# Substitutions in a nanobody against a Halobacteriovorax lysozyme inhibitor domain

The starting design was a 125-residue nanobody, modelled against a C-type lysozyme inhibitor domain-containing protein from an unclassified Halobacteriovorax. Its third binding loop, CDR3, lay across the target's strands and neighbouring loops.

Target sequence: MKLVKLFIISLITSFAFANSTNISCQGEGYSFSVHENKAVIKTLESTYDVSVKQSGANYTGVLKAEGYLGFRFILKGKEGELKLVGPKSVTKKMKCSIIK

Starting nanobody: QVQLQESGGGLVQPGSSLRLSCAASGFTFSNYEMHWVRQAPGKGPEWVSIIDPSGSYTNYATSVKGRFSISRDNPSKTLYLQMNSLRPEDSAVYYCARLELIEDPGDDLTFKYYRGQGTQVTVSS

Predicted complex (target, then binder):
């Protein structure tokens, strides 16, 4: 008698991000939002989903697009500063909302 | 020592094609992603294209997408940029580059920029 094993893939690790964004920042035509270890970066050209590492008020990660190599965001209360690092680095000042 | 030498630039008319070459030495070329970066007089550097170590992933600046093609030949340690449908705004010194992201202990990000002397591309009617 064969035992049929029902493999129930629990999607408990599936996480709805729509209502749980930790920060959402916008300024100078760019945006930066963070939820846990993921960030969404919008430039004038496109939108990127990237991994992010937080250390205090600093959020950093890799962004290999548009000639950038990486990014750094620093949160200063309700404001922040996004730097995109590359041969032509950009720095954008932003206003932020903290969302629980 | 990392050495990069670009060649193949010139003066051409709009709509022309050029193929740039870059000879690499002093490092294991096949281990590194490579870039093309250009700089017009009085302007900051503009990233043009990237190719990964194997050559299987490429990407381009929006301004050159569909017109430029990056490639590499790892045995000959050579990087290429095929430039088609050239426009006056493509006029610049073109640099072959190895870029490395560096995390500064002070929480800053920067990069290390290895490039050659460049090759001039001039597109003029």
């Amino acid at each position: 008698m064969k035992l049929v094993k029902l493999f129930i893939i629990s999607l408990i690790t599936s996480f709805a991000f729509a209502n749980s964004t930790n920060i959402s920042c916008q300024g100078e035509g760019y945006s930066f939002s963070v939820h846990e270890n993921k960030a969404v970066i919008k430039t004038l050209e496109s939108t990127y989903d990237v991994s992010v590492k937080q250390s205090g008020a600093n959020y950093t990660g890799v962004l290999k697009a548009e000639g950038y190599l990486g990014f750094r965001f620093i949160l200063k209360g309700k404001e922040g500063e996004l730097k995109l690092v590359g041969p032509k680095s950009v720095t954008k000042k932003m206003k932020c909302s903290i969302i629980k | 020592q990392v050495q990069l030498q670009e060649s193949g630039g010139g003066l051409v008319q709009p709509g022309s094609s050029l193929r740039l070459s870059c000879a690499a030495s002093g490092f294991t070329f096949s281990n590194y992603e490579m870039h093309w970066v250009r700089q017009a007089p009085g302007k900051g550097p503009e990233w043009v294209s990237i190719i990964d170590p194997s050559g299987s992933y490429t990407n381009y600046a929006t301004s050159v997408k569909g017109r430029f093609s990056i490639s590499r030949d790892n045995p000959s340690k050579t990087l290429y940029l095929q430039m088609n449908s050239l426009r006056p705004e493509d006029s610049a010194v073109y640099y072959c580059a190895r870029l490395e992201l560096i995390e500064d202990p002070g929480d800053d990000l920067t990069f290390k920029y290895y490039r050659g002397q460049g090759t001039q591309v001039t597109v003029s009617s």

Residues are numbered sequentially along each chain, not by an antibody convention. All structures and binding effects here are computed estimates, presumably reasonable but never measured.

In CDR3, Leu99, Leu101 and Phe111 gathered around the target's Leu69 and between them reached its Gly70, Val85, Gly86 and Pro87. The binder's Leu109 rested against target Gly70, Phe71, Arg72 and Val85. Salt bridges joined binder Glu33, Glu103 and Asp108 to target Lys64, Lys53 and Lys83, respectively. From the framework, Val37 and Pro45 met target Pro87, and Trp47 covered target Glu66 and Gly67.

Each mutant was compared with its parent, the best design up to that point.

## Leucine 101 to valine, threonine 110 to phenylalanine

Against the parent, this mutant lost heavily on predicted affinity. Leu101 had touched target Leu69, Gly70 and Val85, while Thr110 only grazed that valine. The mutant could not be placed reliably on the target. Valine may have been too short, or phenylalanine too bulky.

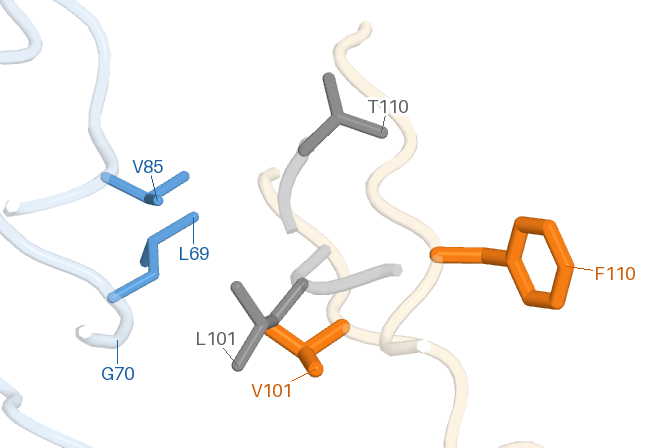
Leucine 101 to valine and threonine 110 to phenylalanine, overlaid on the parent's pose, with old side chains gray, new ones orange, and target Leu69, Gly70 and Val85 blue. The close-ups each come from a single predicted structure, whose polar contacts are dashed; only those that persist from model to model count as bonds in the text.

## Glutamate 33 to proline, leucine 99 to lysine, leucine 101 to isoleucine, phenylalanine 111 to proline

The mutant showed greatly reduced binding in the prediction, and no dependable pose emerged. The substitutions removed the charge paired with target Lys64 and altered the cluster around target Leu69. Prolines restrict the backbone and lysine is costly to bury, so several causes were plausible.

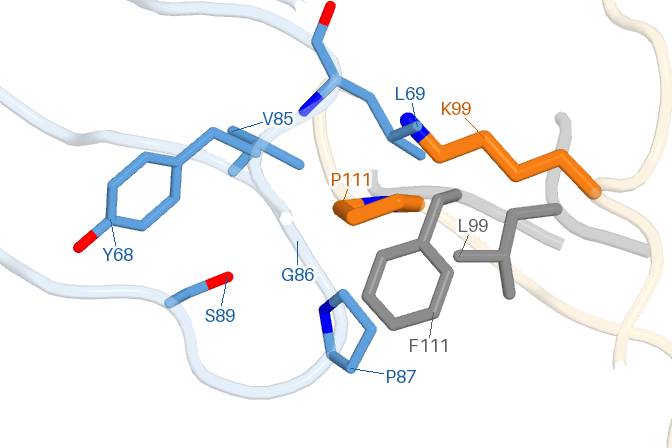
Phenylalanine 111 to proline and leucine 99 to lysine, overlaid on the parent's pose near target Leu69 and Pro87.

## Aspartate 107 to glutamate, leucine 109 to aspartate

Once these substitutions were introduced, the nanobody became a far weaker predicted binder. Asp107 had leaned on target Asn58, and Leu109 on target Phe71 and Val85. The new contacts were uncertain, but a carboxylate probably suited leucine's largely nonpolar site poorly.

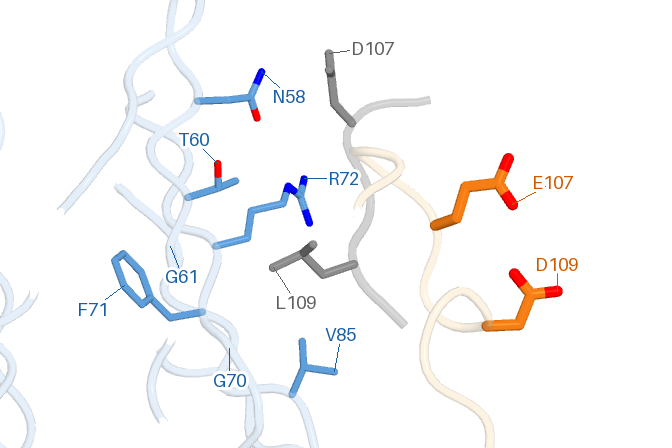
Leucine 109 to aspartate and aspartate 107 to glutamate, overlaid on the parent's pose near target Asn58, Phe71 and Arg72.

## Aspartate 107 to tyrosine, phenylalanine 111 to leucine

The takeaway for this pair was that predicted binding improved greatly. Tyr107 kept aspartate's contact with target Asn58 and its backbone hydrogen bond to target Arg72. Leu111, like phenylalanine, covered target Leu69, Gly86 and Pro87. These unchanged partners did not explain the gain, though tyrosine may have offered more packing surface. This mutant became the parent.

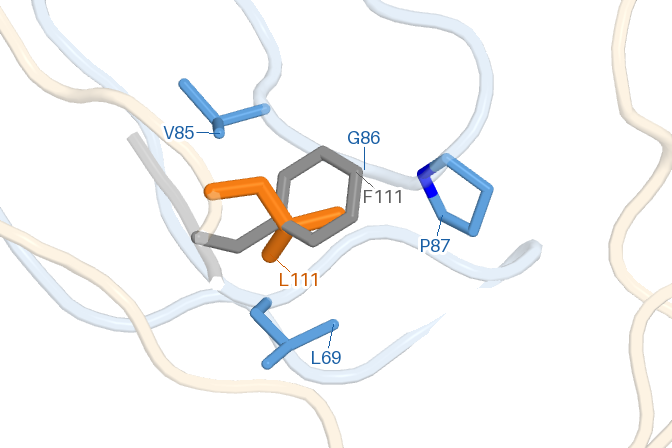
Phenylalanine 111 to leucine beside target Leu69, Gly86 and Pro87.

## Leucine 101 to tyrosine, tyrosine 107 to threonine, aspartate 108 to tyrosine, leucine 109 to aspartate

On evaluation, this mutant was predicted to bind far more weakly than the parent. It had no credible placement on the target. Losing the acid that paired with target Lys83 could have hurt, as could replacing the leucines against target Val85 with a large ring and a charge.

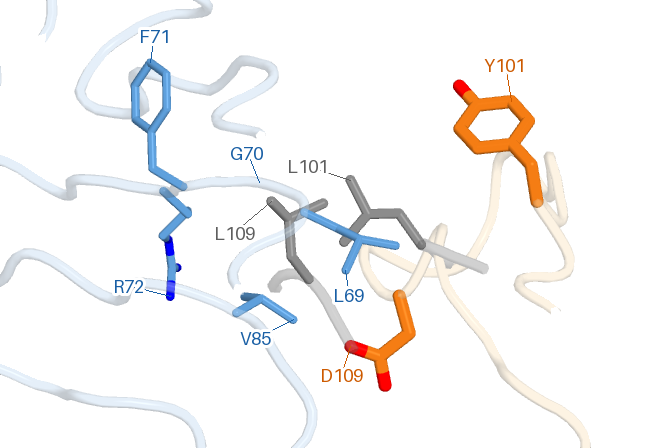
Leucine 101 to tyrosine and leucine 109 to aspartate, overlaid on the parent's pose near target Leu69, Phe71 and Val85.

## Tyrosine 107 to aspartate, leucine 111 to tyrosine

Predicted affinity for this pair was sharply diminished versus the parent. Asp107 still touched target Asn58 but lacked the backbone hydrogen bond to target Arg72, while Tyr111 kept leucine's partners. Giving up the ring at 107 was a plausible cause, although neither substitution was tested alone.

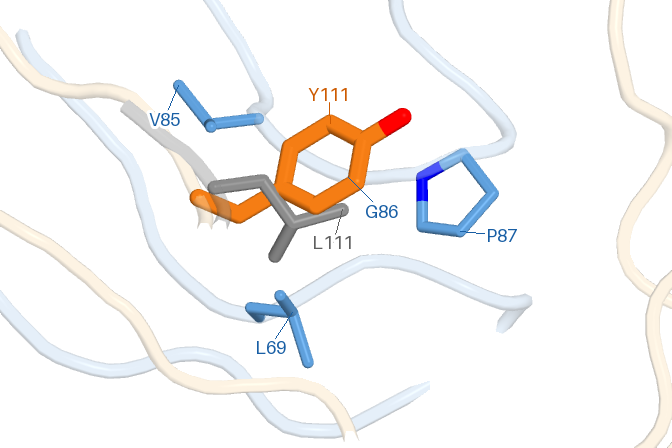
Leucine 111 to tyrosine near target Leu69 and Pro87, with the parent overlaid on the mutant's pose.

## Glutamate 100 to arginine, leucine 109 to phenylalanine

Against the parent, this mutant lost by a wide margin on modelled affinity. Position 100 only brushed target Leu69 with either side chain. Phe109 kept target Phe71 and Val85 and reached Thr60, but gave up the target's Arg72 and the backbone hydrogen bond to its Lys83. Binder Leu101 also left target Gly70, while binder Tyr113 met target Pro87. The larger ring may have displaced the loop.

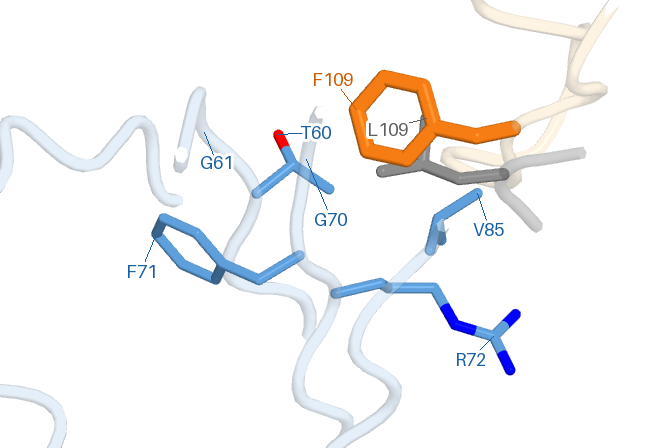
Leucine 109 to phenylalanine among target Thr60, Phe71, Arg72 and Val85.

## Glutamate 33 to glutamine, histidine 35 to methionine, leucine 101 to threonine, leucine 109 to asparagine

This mutant showed much poorer computed binding, and its pose was unresolved. His35 had hardly touched target Leu69, but the other residues had supplied the salt bridge to target Lys64 and nonpolar contact with target Val85. Neutralizing the acid and making both leucines polar likely undermined those interactions.

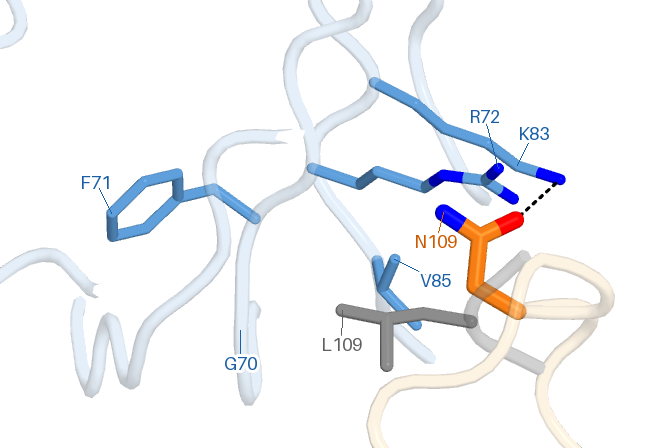
Leucine 109 to asparagine near target Phe71, Arg72 and Val85.

## Leucine 101 to lysine, leucine 109 to tyrosine

With these substitutions, the nanobody was expected to be a far weaker binder. Both leucines had lain against target Val85, and no trustworthy pose showed where their replacements went. The site may have accommodated neither a charge at 101 nor a bulky ring at 109, though one misfit could have sufficed.

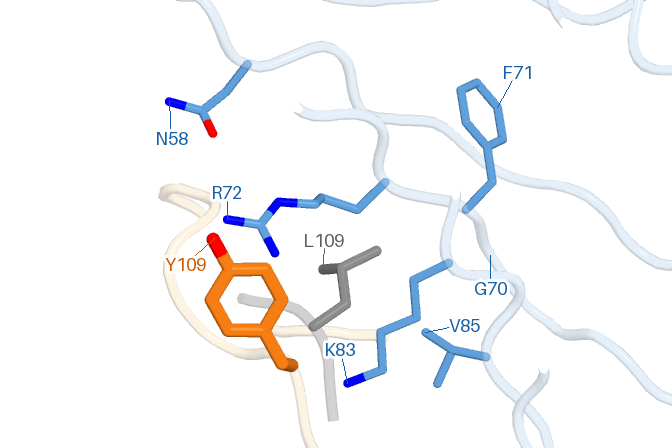
Leucine 109 to tyrosine, overlaid on the parent's pose near target Phe71, Arg72 and Val85.

## Serine 54 to lysine, leucine 111 to phenylalanine

The upshot here was that predicted binding deteriorated. Position 54, in CDR2, made no lasting target contact before or after, and Phe111 retained leucine's partners. However, binder Leu101 lost target Val85, and binder Asp108 and Leu109 lost their bonds to target Lys83, although Leu109 gained target Thr60. The ring may have shifted neighbouring parts of CDR3.

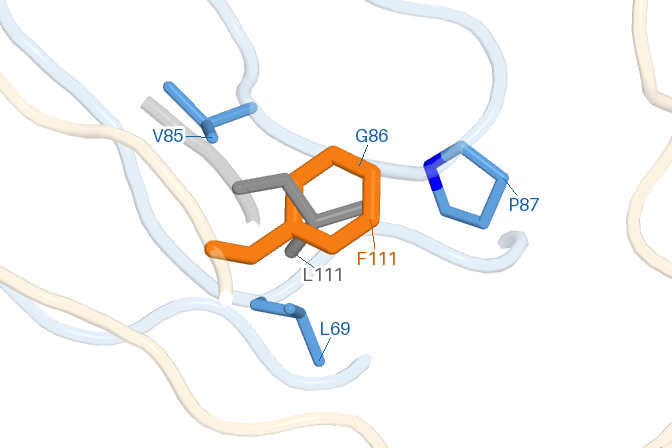
Leucine 111 to phenylalanine beside target Leu69, Val85 and Pro87.

## Glutamate 33 to aspartate, glutamate 100 to aspartate, aspartate 104 to leucine, leucine 111 to tyrosine

When evaluated, this mutant was predicted to bind more strongly than the parent. Asp33, in CDR1, kept the salt bridge to target Lys64 and now packed against it too. In CDR2, Ile50 joined that lysine and Tyr57 hydrogen-bonded to its backbone, while framework Val37 and Pro45 left target Pro87.

Tyr111 kept leucine's partners, position 100 still only skimmed target Leu69, and position 104 remained without a steady contact. The shorter acid at 33 may have drawn the target's lysine closer, but its effect was not isolated. All four substitutions were carried forward.

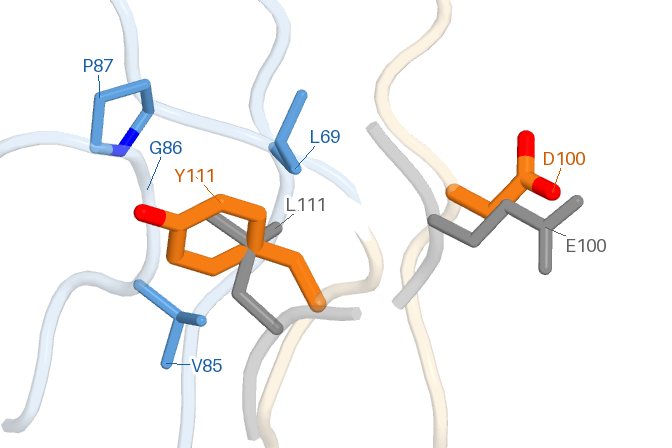
Leucine 111 to tyrosine and glutamate 100 to aspartate near target Leu69 and Pro87.

## Asparagine 59 to tyrosine, tyrosine 113 to glutamate

Modelled affinity for this pair improved over the parent. Asn59, in CDR2, had scarcely reached target Lys64, Ala65 and Glu66. Tyr59 hydrogen-bonded to the target's Tyr48 and packed against its Tyr48, Ala65 and Glu66, while binder Trp47 gained target Pro87. Neither residue at 113 held a steady contact, so the longer reach at 59 seemed the likelier explanation. This mutant became the parent.

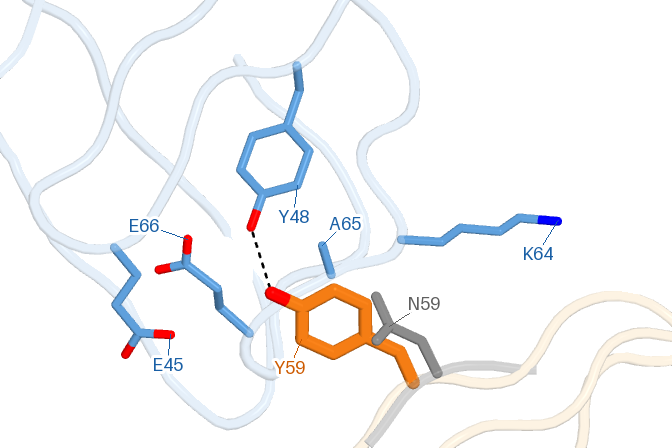
Asparagine 59 to tyrosine beside target Tyr48, Ala65 and Glu66.

## Glutamate 103 to glutamine, tyrosine 111 to methionine

Against the parent, this mutant lost on predicted affinity. Neutral Gln103 gave up the salt bridge to target Lys53 and found no steady replacement. Met111 preserved tyrosine's partners, and binder Leu101 gained target Val85, which pointed toward the missing charge pair as a cause.

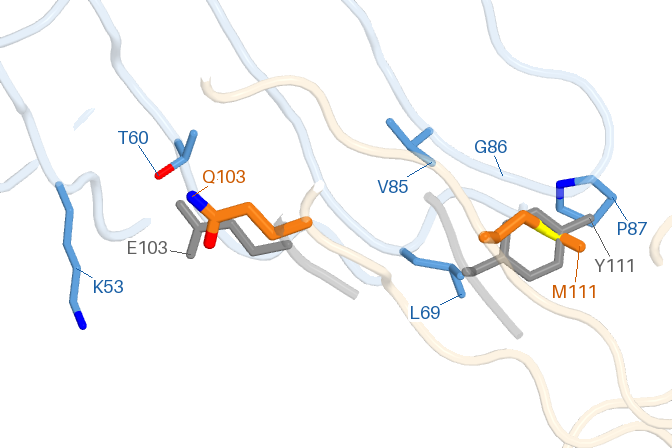
Tyrosine 111 to methionine and glutamate 103 to glutamine with target Lys53, Leu69 and Pro87.

## Tyrosine 59 to leucine, tyrosine 111 to glutamine

The mutant showed greatly reduced binding in the model. Leu59 retained only target Ala65, losing the hydrogen bond to target Tyr48. Gln111 kept target Gly86 but no longer covered the target's Leu69 or Pro87. Other contacts shifted in both directions, apparently without compensating for the two rings.

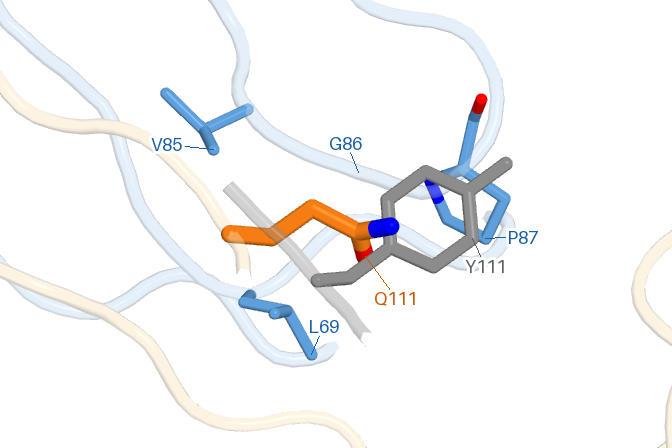
Tyrosine 111 to glutamine near target Leu69, Gly86 and Pro87.

## Leucine 99 to arginine, aspartate 108 to glutamine

Once this pair was introduced, the nanobody became a weaker predicted binder. Arg99 still lay against target Leu69 and Pro87, perhaps through its nonpolar stem, but Gln108 lost the salt bridge to target Lys83. Binder Trp47, Tyr59 and Leu109 also lost some packing. Either the broken bridge or the added charge at 99 could have been responsible.

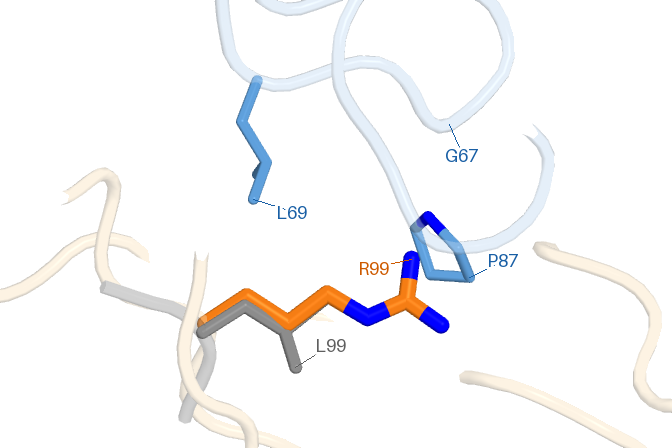
Leucine 99 to arginine beside target Gly67, Leu69 and Pro87.

## Tyrosine 107 to asparagine, tyrosine 111 to serine

The takeaway for these substitutions was that computed binding deteriorated sharply. In this parent, Tyr107 hydrogen-bonded to target Ser55 and packed against it and target Asn58, whereas Asn107 reached only the latter. Ser111 gained a hydrogen bond to the backbone of target Gly86 but left the target's Leu69 and Pro87. Both smaller side chains probably covered too little surface.

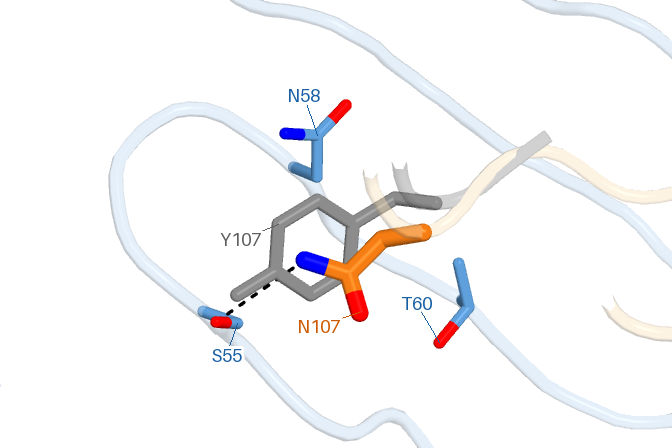
Tyrosine 107 to asparagine near target Ser55, Asn58 and Thr60.

## The resulting design

The best design was predicted to bind far better than the start. It carried glutamate 33 to aspartate, asparagine 59 to tyrosine, glutamate 100 to aspartate, aspartate 104 to leucine, aspartate 107 to tyrosine, phenylalanine 111 to tyrosine and tyrosine 113 to glutamate.

Final nanobody: QVQLQESGGGLVQPGSSLRLSCAASGFTFSNYDMHWVRQAPGKGPEWVSIIDPSGSYTYYATSVKGRFSISRDNPSKTLYLQMNSLRPEDSAVYYCARLDLIELPGYDLTYKEYRGQGTQVTVSS

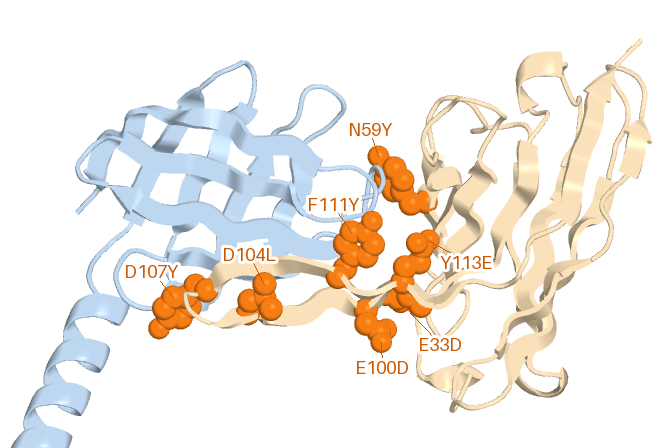
The final complex, with the target pale blue, the binder pale orange and side chains that differ from the start as orange spheres.

## What this target wants from a binder

The predictions favored a nonpolar CDR3 core, with leucines at 99, 101 and 109 covering the target's Leu69 to Arg72, Val85 and Pro87. Position 111 appeared to need enough hydrophobic surface to span target Leu69 and Pro87, and both leucine and tyrosine featured in improved mutants.

Around that core, they favored acids at binder positions 33, 103 and 108, facing target Lys64, Lys53 and Lys83. Tyrosines at 59 and 107 added packing and hydrogen bonds to target Tyr48 and Ser55.

Because substitutions always came in groups, these preferences remain inferences. The predictions argued against neutralizing those acids, shrinking the tyrosines at 59 and 107, or placing glutamine or serine at 111. They argued most consistently against replacing binder Leu101 or Leu109, since every mutant that did so fared far worse.